Shaping a nanobody against a MarR family regulator

A glutamate near the end of a helix marks one edge of a site on a MarR family transcriptional regulator from Atopobiaceae, the target of this nanobody.

Target sequence: MPRTARKAGDGPRRLTKTEIAILAYVGEHEGEGCSKSAIAESLGRNVKTIDRLVSALRADGLLVVEPRWAENGGQLASCYRLARAK

Starting nanobody: EVQLVESGGGLVQAGGSLRLSCAASGSSLDISLMGWYRQAPGKQRVVVASIDSDGEPYYSNSVKGRFTISRDNAKNTVYLQMNSLKPEDTAVYYCWLISNTPALYWGQGTQVTVSS

Modelled complex:
């Protein structure tokens, strides 16, 4: 019998202050190739934590990743941006 | 459905002030974050300021010290007091909010033009 609901996560999803700070950072640096490392450094957080939170924000539909490409066709570090309205 | 209604934009001389308002209507959602973005001609949208449900503000470096964000939770309204305006503040200003579901909503935008 799955009884997996936790008290912290049982109600409506509520963004943590760190997630809000990630969203604000991404919005300020939209189009500039925000990396997870840059976000982590700016917020004083571990990169692994930022990776997990960014994944959650993408799953919620709040962040979008845009791949970037070098002139030679190689893939560069991805940019993150806020999702469009609706 | 949540609708965002912006007001308070317009034309102002450099050094002047404007106050933007944005009211969220059509729902009584818990709002985790409200704020303002702006987009100058030919530029990317950038965050201007945001304010969380505890009233903690965030400001971009370009507006820190000149702009003040506030919110009225009873009216689900966010305000942006813009002082010491400069020509580089000229942009379309977009209200936005994130509800705790969460979902991101954008307003239609209001023009702010600062002349020298």

Every structure and outcome here is a computed prediction, and none is a laboratory measurement. Numbering runs sequentially along each chain, not by an antibody scheme. Target residues are marked as such, and all others belong to the binder. Each step makes replacements in the template, the best design so far, and is judged against it.

1. Problem: Leu33 in CDR1 rests on target Ile20, while Leu104 in CDR3 grazes target Leu62, Leu82 and Ala83. What does L33R/L104I do? Solution: The pair is predicted to diminish binding, and no reliable pose emerges. A charged arginine may suit the nonpolar surface poorly, though neither replacement is tested alone.

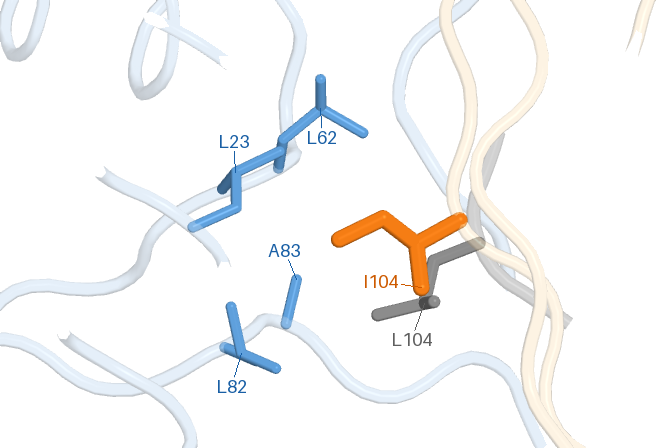
L104I is shown near target Leu62, Leu82 and Ala83, with the old side chain gray, the new one orange and target residues blue. Here and below, any dashes link polar atoms that lie close in one sampled model; the text counts only contacts that most of the models share.

2. Problem: Ser32 in CDR1 only brushes target Arg14, Leu15 and Ile20. How does S32A fare? Solution: It is predicted to boost binding and becomes the template. Ala32 packs against target Ile20, which probably suits a methyl group better than a hydroxyl. Elsewhere, Asp30 gains a salt bridge to target Arg14, Tyr37 hydrogen-bonds to the backbone of target Gly27, and Asn100 forms a backbone hydrogen bond with target Leu15.

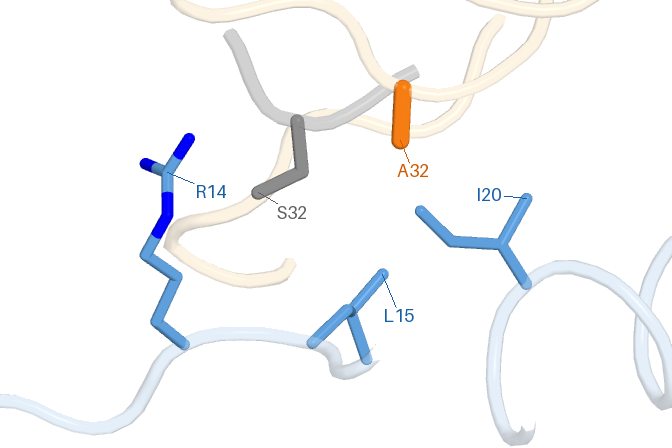
S32A is shown beside target Arg14, Leu15 and Ile20.

3. Problem: Asp30 pairs with target Arg14, Ala32 touches target Ile20, and Tyr58 in CDR2 lies against target Glu28. What follows from D30T/A32L/Y58W? Solution: Predicted binding diminishes sharply, and the nanobody cannot be placed with confidence. Threonine lacks the charge for the salt bridge, and the two larger side chains may crowd the helix.

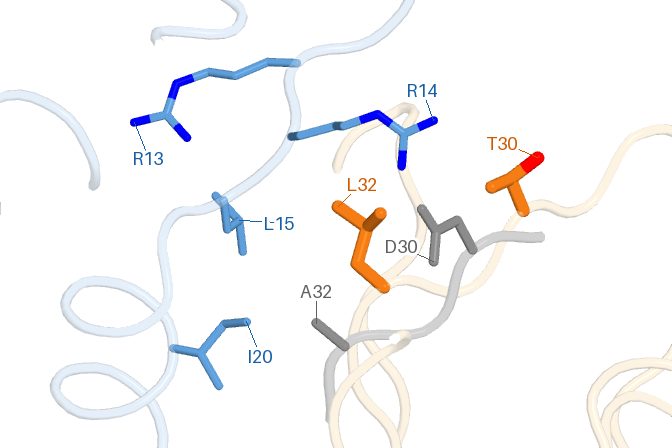
A32L and D30T appear with target Arg13, Arg14, Leu15 and Ile20.

4. Problem: Leu33 now packs against target Leu23 and Ala24. In CDR3, Ile98 also meets target Leu23, and Thr101 skims target Arg13. What is the effect of L33I/I98G/T101L? Solution: The set is predicted to diminish binding greatly, leaving no dependable pose. Glycine removes a nonpolar side chain and isoleucine reshapes another, so packing around target Leu23 may fail.

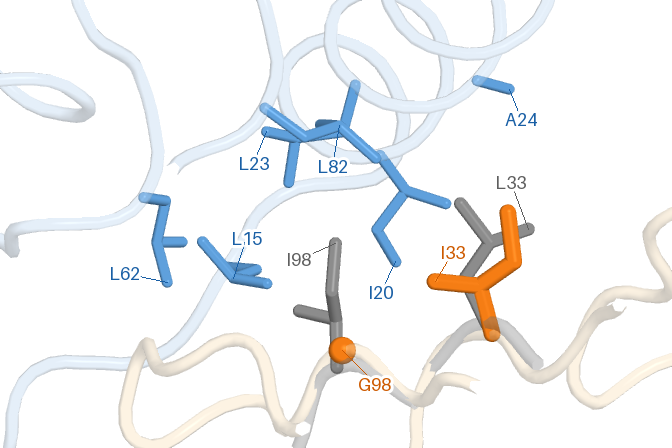
L33I and I98G are laid onto the earlier design's pose, near target Leu23, Ala24 and Leu62.

5. Problem: Tyr58 leans on target Glu28, and Asn100 in CDR3 bonds backbone to backbone with target Leu15. What happens with Y58R/N100M? Solution: The pair is predicted to boost binding and is carried forward. Arg58 packs against target Ala24 and Glu28, forming a salt bridge with the latter. Met100 keeps the backbone bond and adds packing on target Arg14 and Ile20. Framework Arg45 and Val47 gain hydrogen bonds to target Arg81 and Glu30 respectively, while Tyr37 loses its contacts with target Gly27 and Glu30. Charge pairing, added nonpolar contact or both could explain the gain.

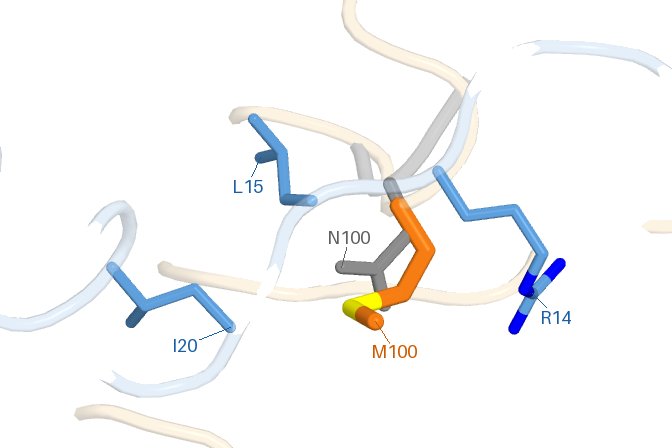
N100M is shown with target Arg14, Leu15 and Ile20.

6. Problem: Ser50 in CDR2 scarcely reaches target Ala24, and Thr101 lightly touches target Arg13 and Arg14. How does S50G/T101Y compare? Solution: It is predicted to diminish binding. Tyr101 packs against and hydrogen-bonds to target Arg14, but Gly50 makes no lasting contact, and Asp54 loses its salt bridge to target Lys17. Glycine may loosen CDR2, or the tyrosine may tilt the fit.

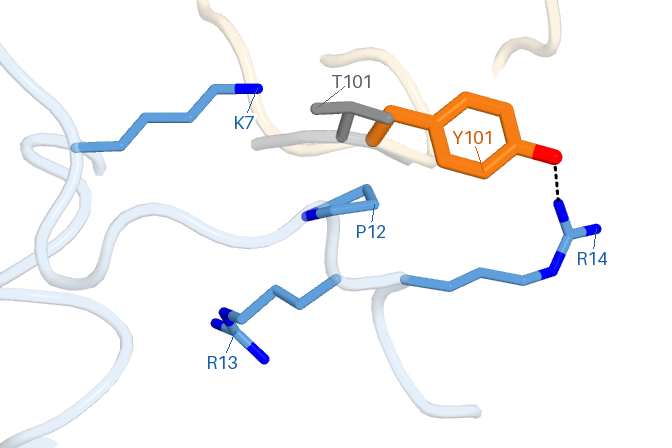
T101Y appears beside target Pro12, Arg13 and Arg14.

7. Problem: In CDR3, Trp96 rests on target Leu82, and Ile98 on target Leu23 and Leu62. What does W96Q/I98Q bring? Solution: Modelled binding diminishes steeply, with no trustworthy pose. Polar glutamines are probably poor partners for this cluster of leucines, although their separate effects are unknown.

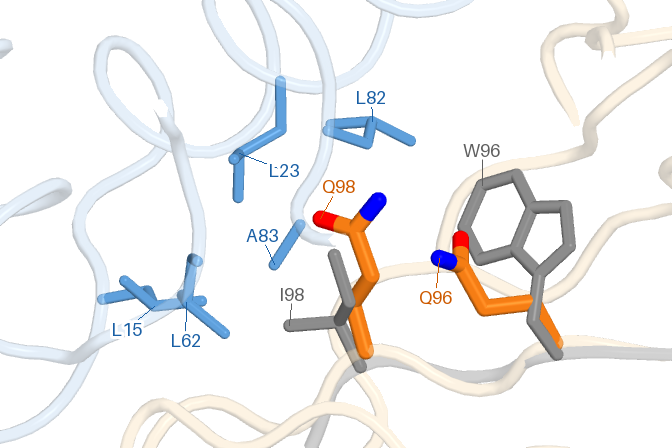
I98Q and W96Q are overlaid on the earlier design's pose, near target Leu23, Leu62 and Leu82.

8. Problem: Leu104 packs against target Ala83. What comes of L104Y? Solution: Predicted binding is essentially unchanged, and the template keeps leucine. Tyr104 only grazes target Leu62, Leu82, Ala83 and Ala85, suggesting room for a ring but little use for one.

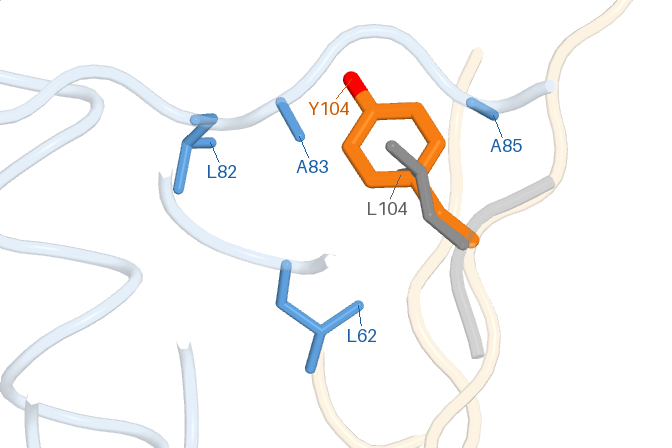
L104Y is shown with target Leu62, Leu82, Ala83 and Ala85.

9. Problem: Arg58 touches target Ala24 and pairs with target Glu28, Thr101 brushes target Arg13 and Arg14, and Pro102 sits against target Arg13, Leu15 and Asp60. How does R58L/T101Y/P102N fare? Solution: It is predicted to diminish binding markedly, and the pose shifts. Tyr101 hydrogen-bonds to target Arg14, and Asn102 to target Asp60 and the backbone of target Arg13. Leu58 still packs but has no salt bridge, and Arg45 loses its bond to target Arg81. The new bonds apparently cannot offset the lost charge pair or proline's rigidity.

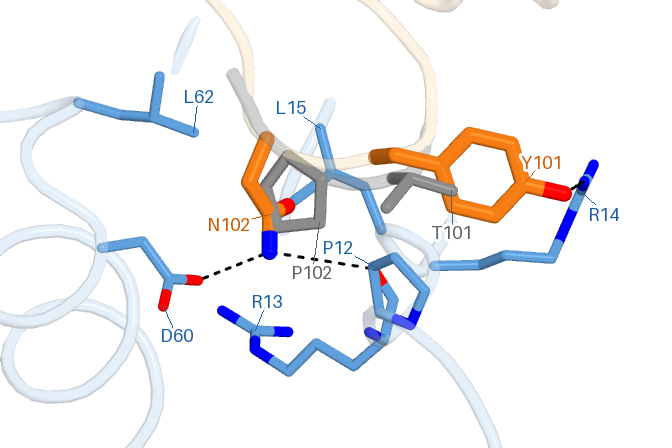
P102N and T101Y appear with target Arg13, Arg14, Leu15 and Asp60.

10. Problem: Ser50 and Tyr59 in CDR2 make glancing contact with target Ala24 and Glu28 respectively, and Leu104 rests on target Ala83. What does S50N/Y59V/L104M do? Solution: The set is predicted to boost binding and becomes the template. Asn50 hydrogen-bonds to the backbone of target Ala24 and Gly27, Met104 packs against target Leu82 and Ala83, and Val59 stays peripheral. Val47 and Trp106 add packing on target Glu28 and Ala83 respectively, though the hydrogen bonds gained by Arg45 and Val47 in step 5 disappear. The longer reach of asparagine and methionine may each contribute.

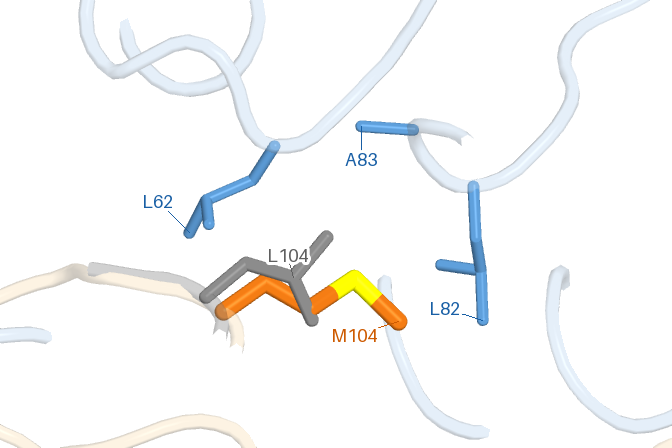
L104M is shown beside target Leu62, Leu82 and Ala83.

11. Problem: Leu33 covers target Leu23 and Ala24, while Arg58 touches target Ala24 and bridges to target Glu28. What follows from L33R/R58N? Solution: Expected binding diminishes greatly, and no clear pose remains. The likely trouble is that positive charge leaves an acidic partner and arrives on a nonpolar patch.

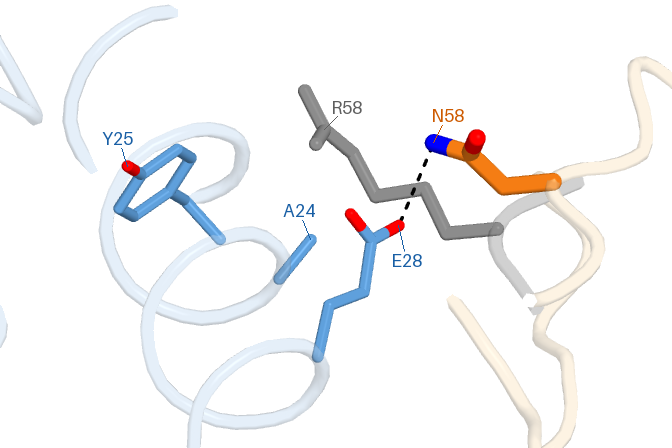
R58N appears with target Ala24, Tyr25 and Glu28.

12. Problem: Asp30 pairs with target Arg14, Leu33 lies on target Leu23 and Ala24, and Asp54 in CDR2 now just reaches target Lys17. What happens with D30K/L33D/D54R? Solution: These replacements are predicted to diminish binding severely, and placement becomes uncertain. Lys30 and Arg54 would face like charges, and Asp33 would put a carboxylate against nonpolar side chains. Any of these could be responsible.

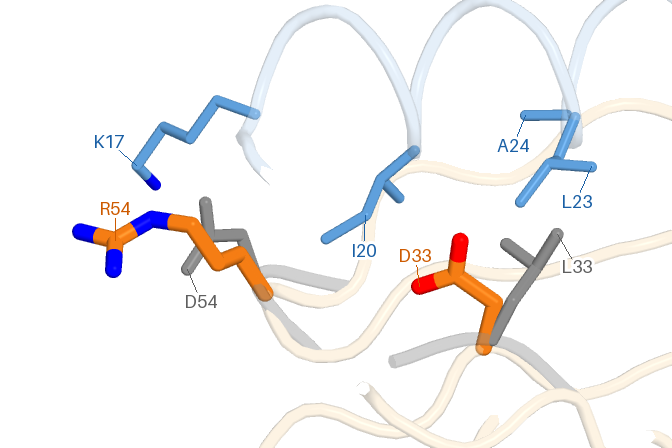
L33D and D54R are laid onto the earlier design's pose, near target Lys17, Ile20, Leu23 and Ala24.

13. Problem: Arg58 contacts target Ala24 and pairs with target Glu28, while Ala103 in CDR3 skims target Leu62. How does R58M/A103L compare? Solution: Computed binding diminishes sharply. Met58 retains the packing without the salt bridge, and Leu103 gains nothing. Also lost are the Arg45 salt bridge to target Glu30, Val47 packing on target Glu28 and the Asn50 bond to target Gly27. As in step 9, packing alone seems a poor substitute for arginine's charge.

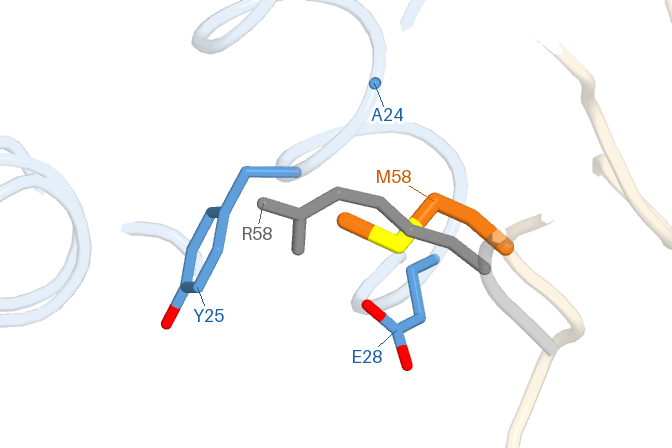
R58M is shown near target Ala24, Tyr25 and Glu28.

14. Problem: Leu33 meets target Leu23 and Ala24, Asn50 bonds to the backbone of target Ala24 and Gly27, and Ser99 in CDR3 grazes target Leu15. What is the effect of L33I/N50L/S99D? Solution: It is predicted to diminish binding greatly. The pose shifts, Ile33 moves onto target Ile20 and Leu23, and Leu50 packs without hydrogen bonds, while Asp99 stays marginal. Ile98 leaves target Leu23, and Met104 trades target Leu82 for Leu62. Lost backbone bonds and altered packing plausibly share the cost.

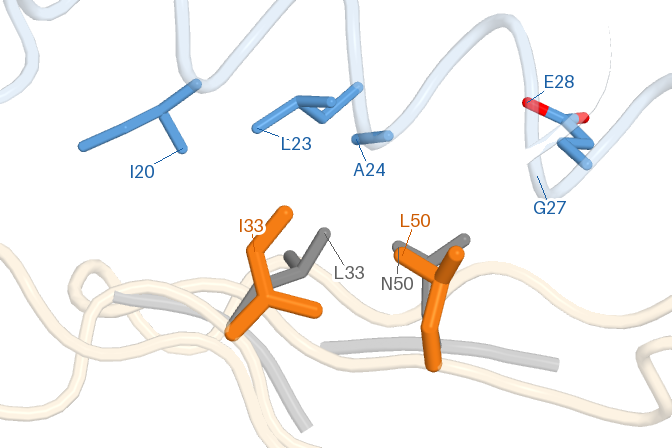
N50L and L33I appear with target Ile20, Leu23, Ala24 and Gly27.

15. Problem: Asn50 packs against target Ala24 and bonds to the backbone there and at target Gly27. What does N50D do? Solution: This single replacement is predicted to diminish binding. Asp50 hardly touches target Ala24, and target Glu28 loses packing from Val47 and Arg58 and a salt bridge from framework Lys64. Aspartate has asparagine's shape but cannot donate hydrogen bonds to backbone carbonyls, and the nearby glutamate probably repels it.

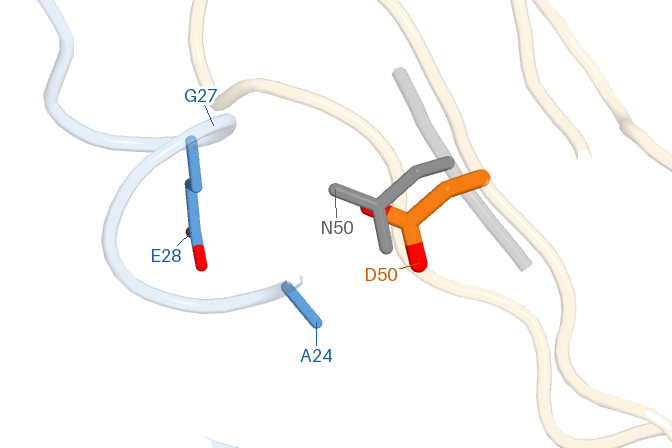
N50D is shown beside target Ala24, Gly27 and Glu28.

16. Problem: Val59 brushes target Glu28, and Pro102 nestles among target Arg13, Leu15, Asp60 and Leu62. What comes of V59K/P102V? Solution: Predicted binding diminishes. Lys59 forms no salt bridge, while Val102 keeps proline's partners and adds target Arg14. However, Lys64 loses its bridge to target Glu28, Ile98 leaves target Leu62, and Met104 leaves target Ala83. The local contacts do not explain the result, but proline may hold CDR3 in shape.

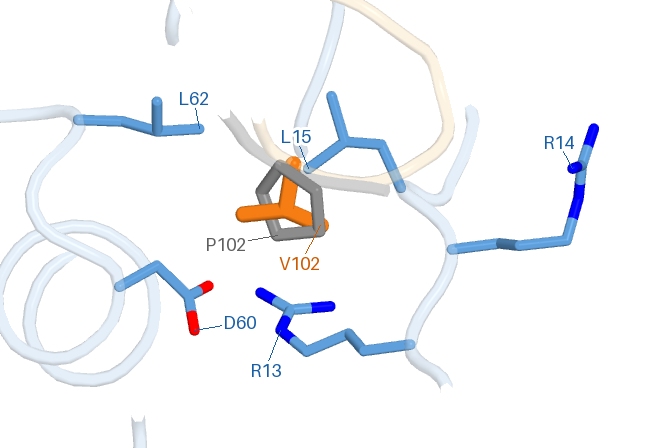
P102V appears among target Arg13, Arg14, Leu15, Asp60 and Leu62.

17. Problem: Asp52 in CDR2 lightly touches target Ile20. How does D52Y fare? Solution: It is predicted to diminish binding steeply. Tyr52 packs against target Ile20 and Ala24, but Asn50 loses its bond to target Gly27, and Val47 loses its packing on target Glu28. The bulky ring may wedge the neighbouring residues away from the helix.

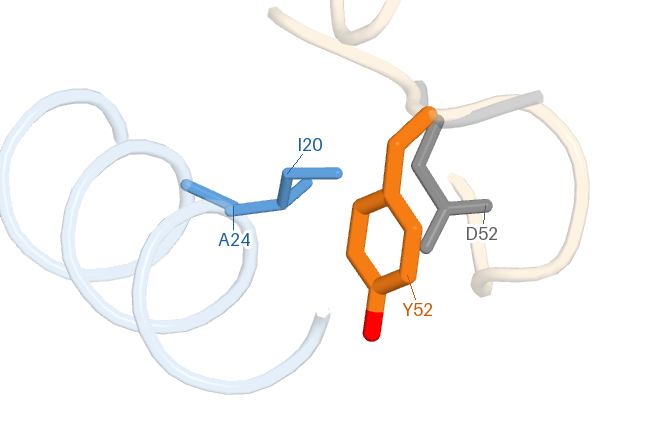
D52Y is shown with target Ile20 and Ala24.

The best design overall comes from step 10 and carries S32A/S50N/Y58R/Y59V/N100M/L104M. Together these replacements are predicted to boost binding greatly over the start, with a confidently modelled interface.

Final nanobody: EVQLVESGGGLVQAGGSLRLSCAASGSSLDIALMGWYRQAPGKQRVVVANIDSDGEPRVSNSVKGRFTISRDNAKNTVYLQMNSLKPEDTAVYYCWLISMTPAMYWGQGTQVTVSS

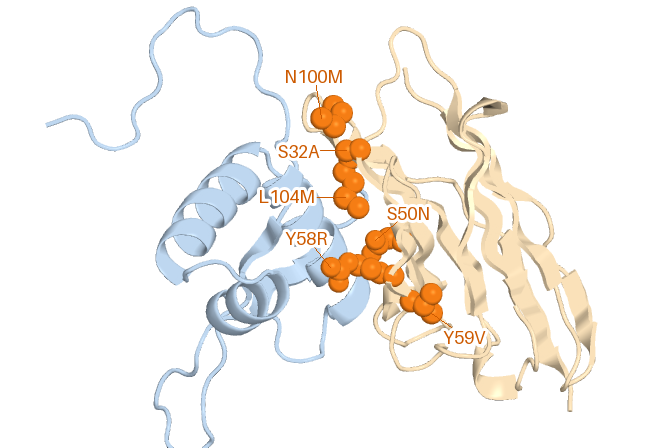
The whole final complex shows the target in pale blue and the binder in pale orange, with side chains that differ from the start as orange spheres.

The predictions favor a nonpolar centre: Ala32 on target Ile20, Leu33 on target Leu23 and Ala24, and Trp96 and Ile98 across target Leu82, Leu23 and Leu62. Met100 and Pro102 extend it toward target Arg13, Arg14 and Leu15, while Met104 and Trp106 cover the target from Leu82 to Ala85.

Around that centre, they favor a neutral hydrogen-bond donor, Asn50, facing the helix backbone. They also favor complementary charges: Asp30 for target Arg14, Arg58 and Lys64 for target Glu28, and Arg45 for target Glu30. Single replacements support Ala32 and Asn50 directly, while most other preferences rest on combined replacements or on contacts alone.

The predictions argue against an acid at position 50 or a bulky ring at 52. Less directly, they disfavor charge at 33, polar side chains at 96 and 98, and giving up Arg58 or Pro102. An added contact seems worthwhile only when the rest of the interface stays well seated.